# Reading a nanobody interface, mutant by mutant

The target is a dinitrogenase iron-molybdenum cofactor biosynthesis domain-containing protein, or possibly one domain of it.

Target sequence: MAKKIIIPVENQNGLEAKLAGHFGRAPYFAVIEMEENGELVSLKTVANFDEHFGGRGHAHDNILSEKPDIIIVYGMGPRGLASMAEAGVLVLKAQGNTVQEVLAAFRENKLEVIAEGCDHGHHCH

Starting nanobody: EVQLVESGGGLVQAGGSLRLSCVASGITIESRYLAWYRQPPGNERDWVATIRGGSTNYADSVKGRFTVSRDNAKNTLYLQMNSLEPEDTATYYCWDLWSSIWGQGTLVTVSS

Co-folded model of the target and the binder:
């Protein structure tokens, strides 16, 4: 059974696309379907309609309509993380600069879960 | 049909240790992407640890205190919890990525 992985990207270069720094402001999203054994079933790139058409801050809701199982990002704000947790979406911290590198790290279980931000002093040093 | 059953929770004093078990049926856990989550009373479910193959990842709050392991012969995932603190009080769940199945949870209470 394939899982759907979404990665915010700067361009439409497939596996070579560079990750975007911010999920909500990414110009594009790579949408990947991957089998348990690590094989890619599909890879497509979708535009972030909010970014391309002057929308405001609805990228989280729009991308959830794709029904992802996993989102891989450099970081996500607390409200975004709450939305993903409510939807049952696993959010992982990206390691690597391209989709290909990030997926390789995912296959090797090197990516940490982003469950909460380091933002309150209780749990940070 | 995939089922995950947690056990081993209980009451423990701060500084103590517990080992939780998650027995799986309907899947073979050896290569599965498995995780432990916890839900503190009145709060949202938080990620604790992940294991796939020989690789493990931990939340910062439990690194160095908790260890995930498994026994493939018993089809069982373990969470060894050492140096427990009152903030570790929660219901602990195991989860399988590829089936999207949760266990029913086991309650851990850490008293000060």
């Amino acid at each position: 059974m394939a899982k759907k992985i979404i990665i915010p990207v700067e361009n439409q270069n497939g596996l070579e696309a560079k990750l975007a720094g911010h999920f909500g402001r990414a110009p594009y999203f790579a949408v990947i379907e991957m089998e348990e054994n690590g094989e890619l079933v599909s890879l497509k790139t979708v535009a972030n309609f909010d970014e391309h058409f002057g929308g405001r801050g609805h990228a989280h809701d729009n991308i959830l309509s794709e029904k992802p199982d996993i989102i891989i990002v450099y970081g996500m704000g607390p409200r975004g993380l709450a939305s993903m947790a409510e939807a049952g979406v696993l959010v992982l911290k990206a390691q690597g600069n391209t989709v290909q590198e990030v997926l390789a790290a995912f296959r090797e279980n090197k990516l940490e879960v982003i469950a909460e931000g380091c933002d309150h002093g209780h749990h940070c040093h | 049909e995939v089922q995950l059953v947690e056990s081993g929770g209980g009451l423990v004093q701060a500084g103590g240790s517990l080992r939780l078990s998650c027995v799986a049926s309907g899947i073979t856990i050896e290569s599965r992407y498995l995780a432990w989550y916890r839900q503190p009373p009145g709060n949202e479910r938080d990620w604790v640890a992940t294991i796939r193959g020989g690789s493990t990842n931990y939340a910062d709050s439990v690194k160095g205190r908790f260890t995930v392991s498994r026994d493939n012969a018993k089809n069982t995932l373990y969470l060894q919890m050492n140096s427990l603190e009152p903030e570790d009080t929660a219901t602990y769940y195991c989860w399988d990525l590829w089936s999207s199945i949760w266990g029913q949870g086991t309650l851990v209470t850490v008293s000060s």

The site combines nonpolar strand residues (Ile70, Leu90, Leu92), a helix end and the adjoining loop (Phe106 to Glu116), and a charged patch around Lys3 and Glu36. Numbering is sequential along each chain, with no antibody scheme applied. All structures and outcomes here are a model's predictions, unverified by experiment.

Each mutant carries substitutions in the binder and is compared with the baseline, the best design so far.

## Across the three CDR loops

How does the starting design respond to R32G, Y33R, R52K and S55A?

Result: The mutant ranks lower. It has no reliable pose, but the substitutions remove Arg32's salt bridge to target Glu36 and put a charge at position 33, beside target leucines. Either could be costly.

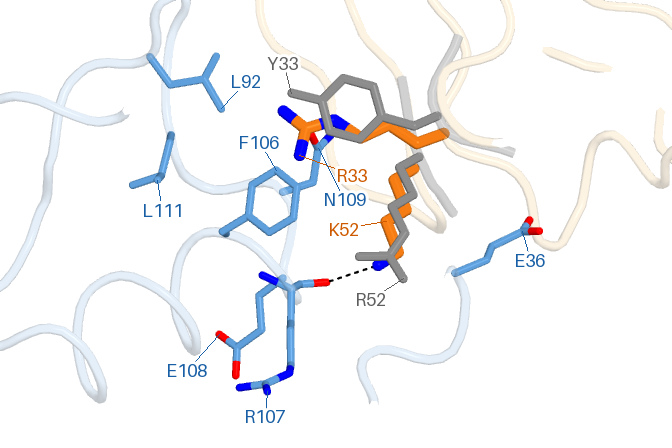
Binder substitutions R52K and Y33R near target Leu92, Phe106 and Asn109, with old side chains gray, new ones orange and target residues blue. These views use one predicted model apiece and draw its polar contacts as dashes; the text goes by what most predictions agree on, which may be fewer bonds.

What do W95I and L97W do in CDR3?

Result: The pair is predicted to be deleterious, and the model cannot place the binder confidently. Baseline Trp95 only grazes target Leu90, while Leu97 rests against target Lys3 and Ile70, where tryptophan may be too bulky.

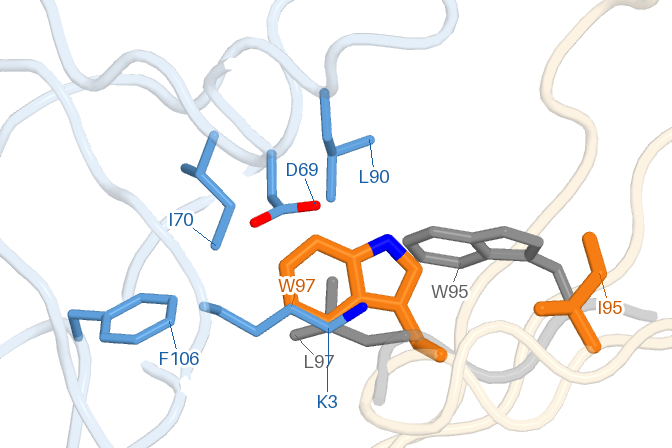
L97W and W95I near target Lys3, Ile70 and Leu90.

How do Y33T, S55G, N57F and S100N fare together?

Result: They are inferior by the score, with an uncertain pose. Phenylalanine cannot reproduce Asn57's hydrogen bond to the backbone of target Leu111, and Ser100's bond to target Lys3 is also put at risk.

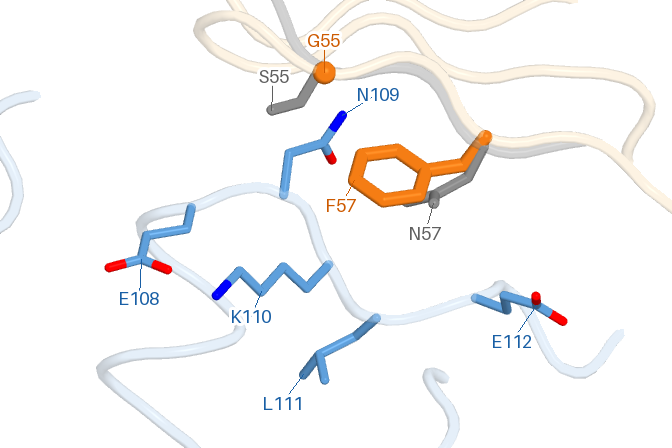
N57F and S55G overlaid on the baseline pose, near target Asn109, Leu111 and Glu112.

What happens with Y33F and S55G?

Result: This mutant ranks far higher and becomes the baseline. Tyr33 only brushed the target, whereas Phe33 packs against target Leu90, Leu92 and Val113. Gly55 gives up serine's contacts with target Asn109, but binder Asn57 gains a hydrogen bond to target Val113's backbone, and Leu97 reaches target Phe106. Losing the hydroxyl plausibly lets the ring settle into the nonpolar patch, though neither substitution is tested alone.

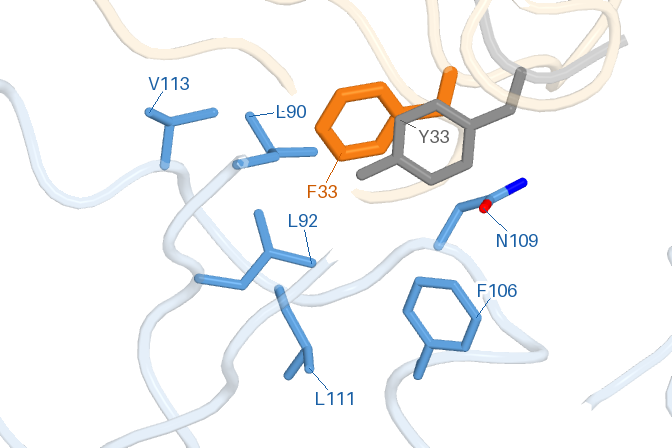
Y33F near target Leu90, Leu92, Phe106 and Val113.

## CDR2 and its neighbors

What is the effect of R52Q, N57K, A59S and L97H?

Result: The mutant is far less likely to bind, by the model, and its placement is unresolved. Arg52 and Asn57 had hydrogen-bonded to the target loop's backbone, while Leu97 lay against target Ile70 and Phe106, a setting probably ill suited to polar histidine. Ala59 had no lasting contact.

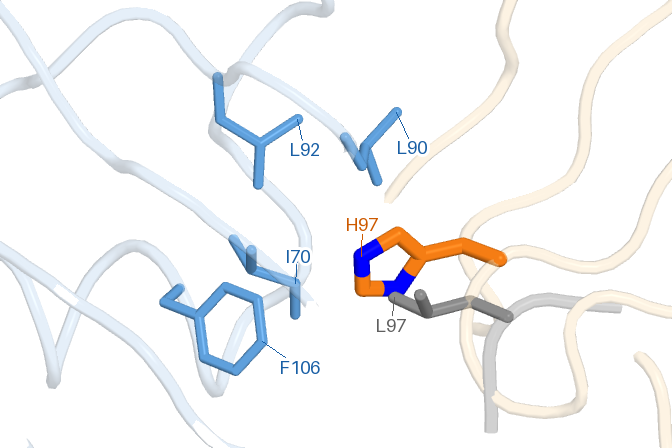
L97H near target Ile70, Leu90 and Phe106.

Where do R32S and G54A leave the design?

Result: It ranks much lower. Ser32 loses arginine's salt bridge to target Glu36, and Ala54 loses glycine's backbone hydrogen bond with target Asn109. The binder shifts, pulling Phe33 off target Leu92 and framework Trp47 off target Ala115, which suggests that these polar links help position the nonpolar contacts.

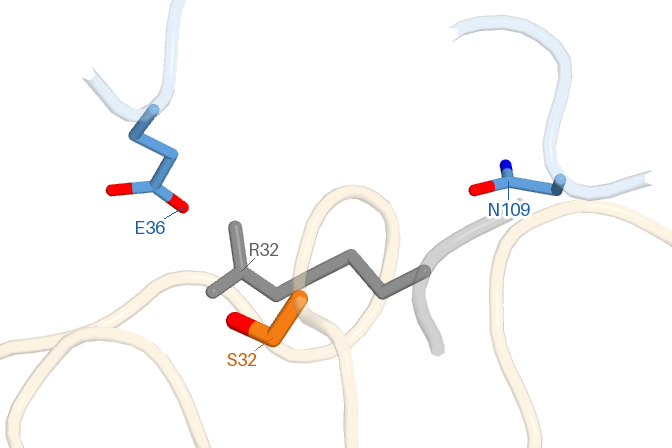
R32S near target Glu36 and Asn109.

How do T50Q, R52L, G53R and S100D compare?

Result: The combination is predicted to be beneficial, and all four carry forward. Thr50 simply touched target Val113; the longer Gln50 hydrogen-bonds to the backbone of target Leu111 and Val113. Leu52 trades arginine's hydrogen bonds for packing against target Lys110 and Glu112.

Arg53, replacing a glycine that made little contact, forms a salt bridge with target Glu108 and a backbone hydrogen bond with target Asn109. Asp100 loses serine's bond to target Lys3, so the gain probably comes from CDR2.

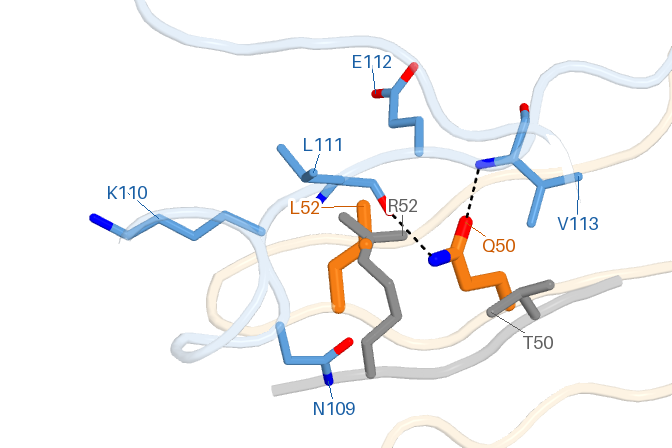
R52L and T50Q near target Lys110, Leu111, Glu112 and Val113.

## The rim and the nonpolar patch

What follows from S31G and S99T?

Result: The mutant is markedly inferior by the score and has no dependable pose. Ser31 only skimmed target Asn109 and Ser99 had no persistent partner, so the contacts do not explain this.

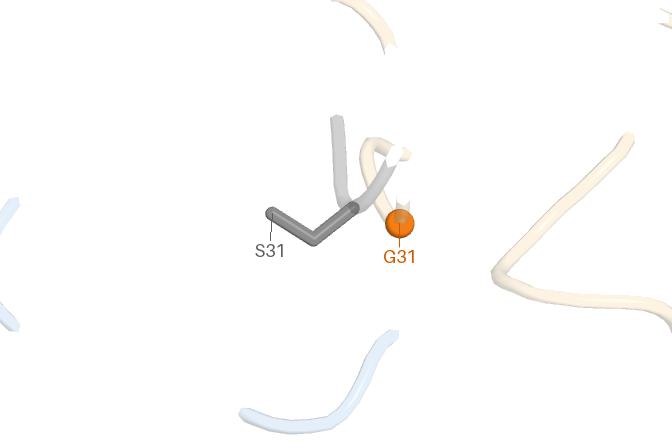
S31G overlaid on the baseline pose, with no target residue close enough to draw.

How does the model judge F33M with R53K?

Result: It ranks the pair lower. Met33 lies against target Phe106 and Asn109, leaving the Leu90 and Leu92 that phenylalanine covered. Lys53 keeps the backbone bond to target Asn109 but lacks the salt bridge to Glu108. Similar side-chain chemistry thus need not preserve contacts.

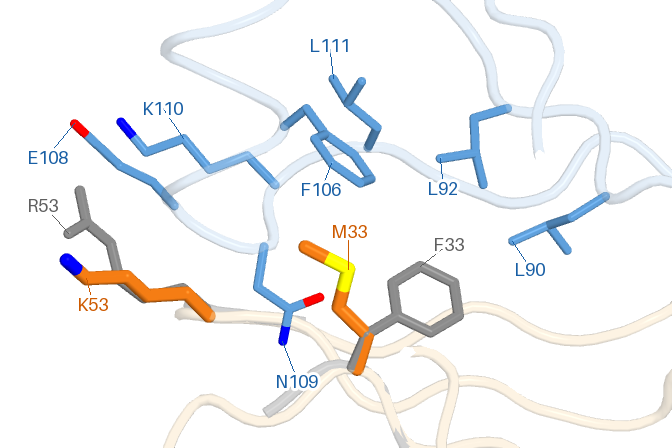
F33M and R53K near target Leu90, Leu92, Phe106 and Glu108.

What do I29V, S31G, I51G and G54D achieve?

Result: This mutant is superior by the score and becomes the baseline. Gly31 gains a backbone hydrogen bond to target Asn109, and Gly51 keeps the one isoleucine made. Positions 29 and 54 stay out of steady contact. Phe33 adds packing on target Asn109 and Gln50 on target Val113, while Leu97 leaves target Leu90.

The glycines may let the loops fit more closely. Since S31G also appeared in the much lower-ranked mutant with S99T, either that partner was responsible or Gly31 depends on its context.

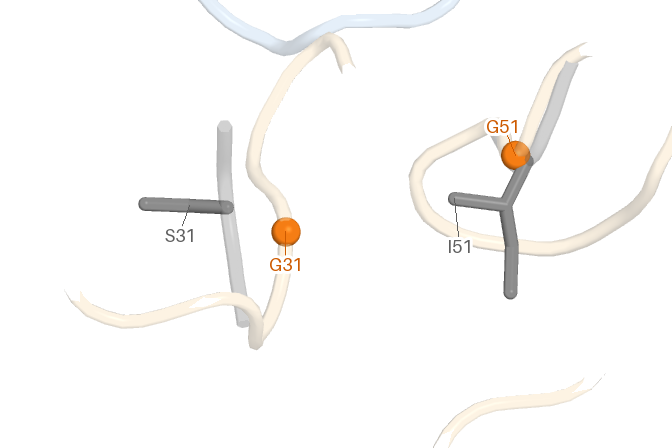
I51G and S31G, with no target residue close enough to draw.

What comes of placing histidines with F33H and Q50H?

Result: The change is predicted to be strongly deleterious, and no clear pose emerges. Histidine is more polar than the phenylalanine covering target Leu90 and Leu92, and may lack the reach glutamine uses to bond to the target backbone.

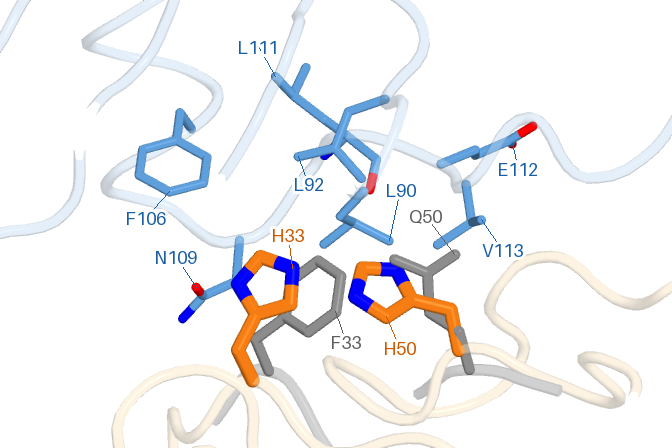
F33H and Q50H near target Leu90, Leu92, Leu111 and Val113.

What if F33Y, Q50T, G55S and D100S restore four starting residues?

Result: The mutant ranks far lower. In a shifted pose, Tyr33 does pack on the target's nonpolar patch, Ser55 bonds to target Val113's backbone, and Ser100 regains target Lys3. However, Thr50 lacks glutamine's backbone bonds, Trp47 leaves target Val113 and Ala115, and Arg32 loses its bond to target Asn109. The new contacts apparently cannot offset these losses.

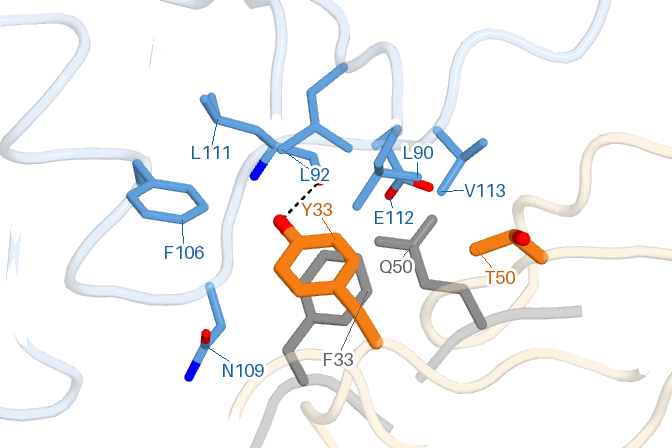
F33Y and Q50T near target Leu90, Leu92, Leu111 and Val113.

## Along the target loop and into CDR3

How do G31V, G51N, R53L and N57D affect the design?

Result: It is much less likely to bind, by the model. Val31 and Asn51 lose the glycines' backbone bonds to target Asn109, and Leu53 loses arginine's bond to target Glu108's backbone. Asp57 keeps asparagine's contacts but brings negative charge close to target Glu112, probably a repulsive pairing. Gln50 also loses its bond to target Val113.

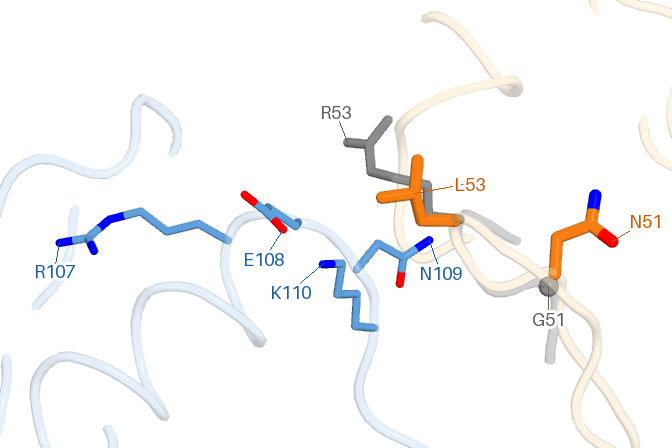
R53L and G51N near target Glu108, Asn109 and Lys110.

Where does a mutant with L52R, N57A, W98F and D100K stand?

Result: It ranks well below the baseline and cannot be positioned with confidence. Alanine lacks the amide with which Asn57 bonds to target Val113. Phenylalanine may cover less than Trp98, which spans target Lys3, Met34, Glu35, Glu36 and Phe106. Lys100 could also repel target Lys3.

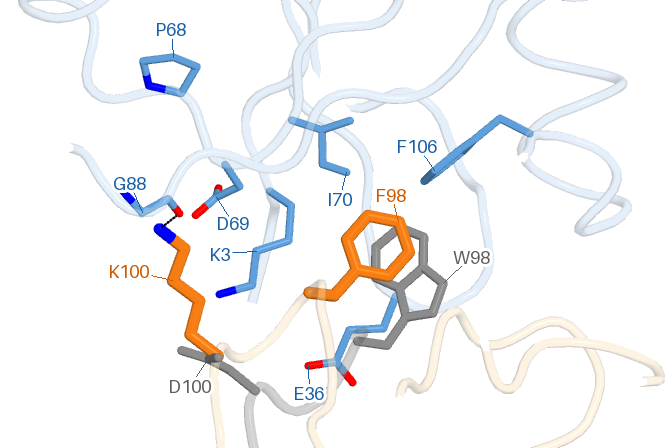
W98F and D100K near target Lys3, Glu36 and Phe106.

What is the outcome of F33L, G51R, R53K and L97V?

Result: The set is far inferior by the score. Leu33 loses phenylalanine's packing on target Leu90 and Leu92, and Val97 exchanges target Ile70 and Phe106 for Leu90. Arg51 and Lys53 retain backbone bonds to target Asn109, though Gly31's is lost. Lys53 even forms a salt bridge with target Glu108, so poorer nonpolar packing is a plausible cause.

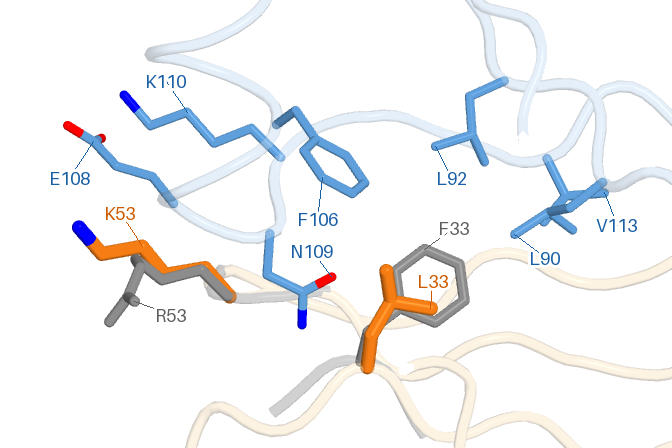
R53K and F33L near target Leu90, Leu92, Phe106 and Glu108.

How do G31R, R32Y, G51P and N57D perform?

Result: They are predicted to be highly deleterious, leaving the pose undetermined. Tyrosine cannot replace Arg32's salt bridge to target Glu36. Both glycines that bond to target Asn109 are replaced, one by a proline with no backbone NH, and Asp57 would again sit near target Glu112.

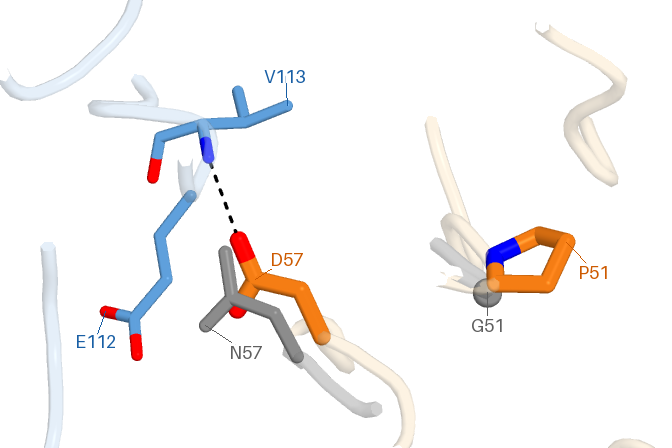
N57D and G51P near target Glu112 and Val113.

What do L52R and L97I do?

Result: The mutant ranks much lower, without a trustworthy pose. Leu52 had packed against target Lys110 and Glu112. Arginine served here in earlier baselines but may not fit the altered CDR2. Alternatively, isoleucine's branching may disturb Leu97's fit against target Ile70 and Phe106.

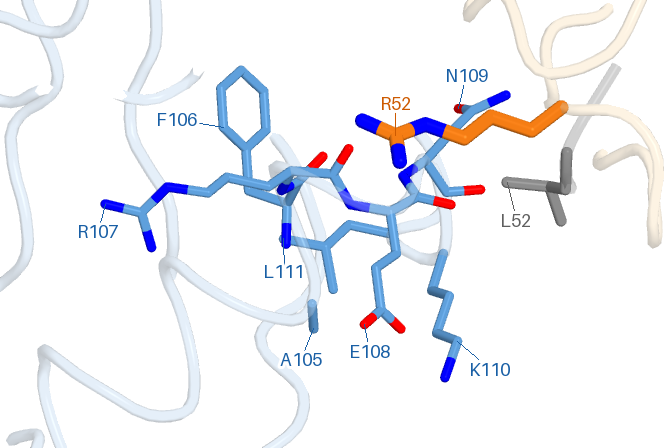
L52R overlaid on the baseline pose, near target Asn109, Lys110 and Leu111.

## What the target wants

The best design carries I29V, S31G, Y33F, T50Q, I51G, R52L, G53R, G54D, S55G and S100D. It ranks far above the start, with a confidently predicted interface.

Final sequence: EVQLVESGGGLVQAGGSLRLSCVASGITVEGRFLAWYRQPPGNERDWVAQGLRDGTNYADSVKGRFTVSRDNAKNTLYLQMNSLEPEDTATYYCWDLWSDIWGQGTLVTVSS

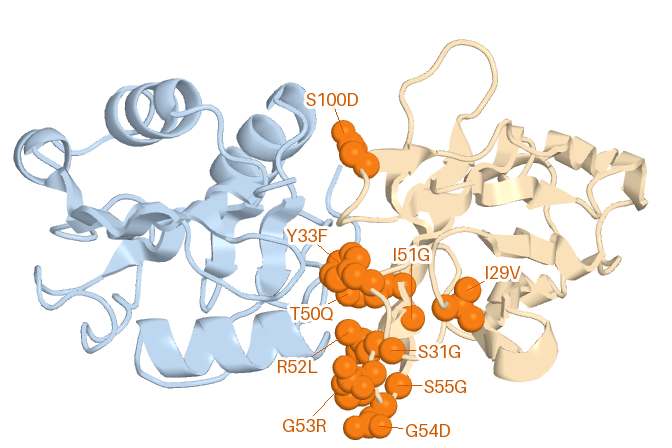
The final complex, with the target pale blue, the binder pale orange and side chains that differ from the start shown as orange spheres.

Because substitutions come in groups, individual preferences are inferences. The predictions favor nonpolar coverage: Phe33 and Trp95 on the target's leucine patch, Leu97 against target Ile70 and Phe106, Trp98 across the Lys3 region, and Trp47 on target Val113 and Ala115.

They also favor hydrogen bonding along the target loop. Neutral amides at binder positions 50 and 57 engage its backbone, while the backbones of Gly31, Arg32, Gly51 and Arg53 bond to target Asn109. Leu52 packs alongside, and the arginines meet target Glu36 and Glu108.

The predictions discourage polar or nonaromatic residues at binder position 33, replacing Leu97, removing Arg32, and placing an acid at 57 beside target Glu112. Binder Asp60 remains near the like-charged target Glu116, a possible liability that no mutant tests.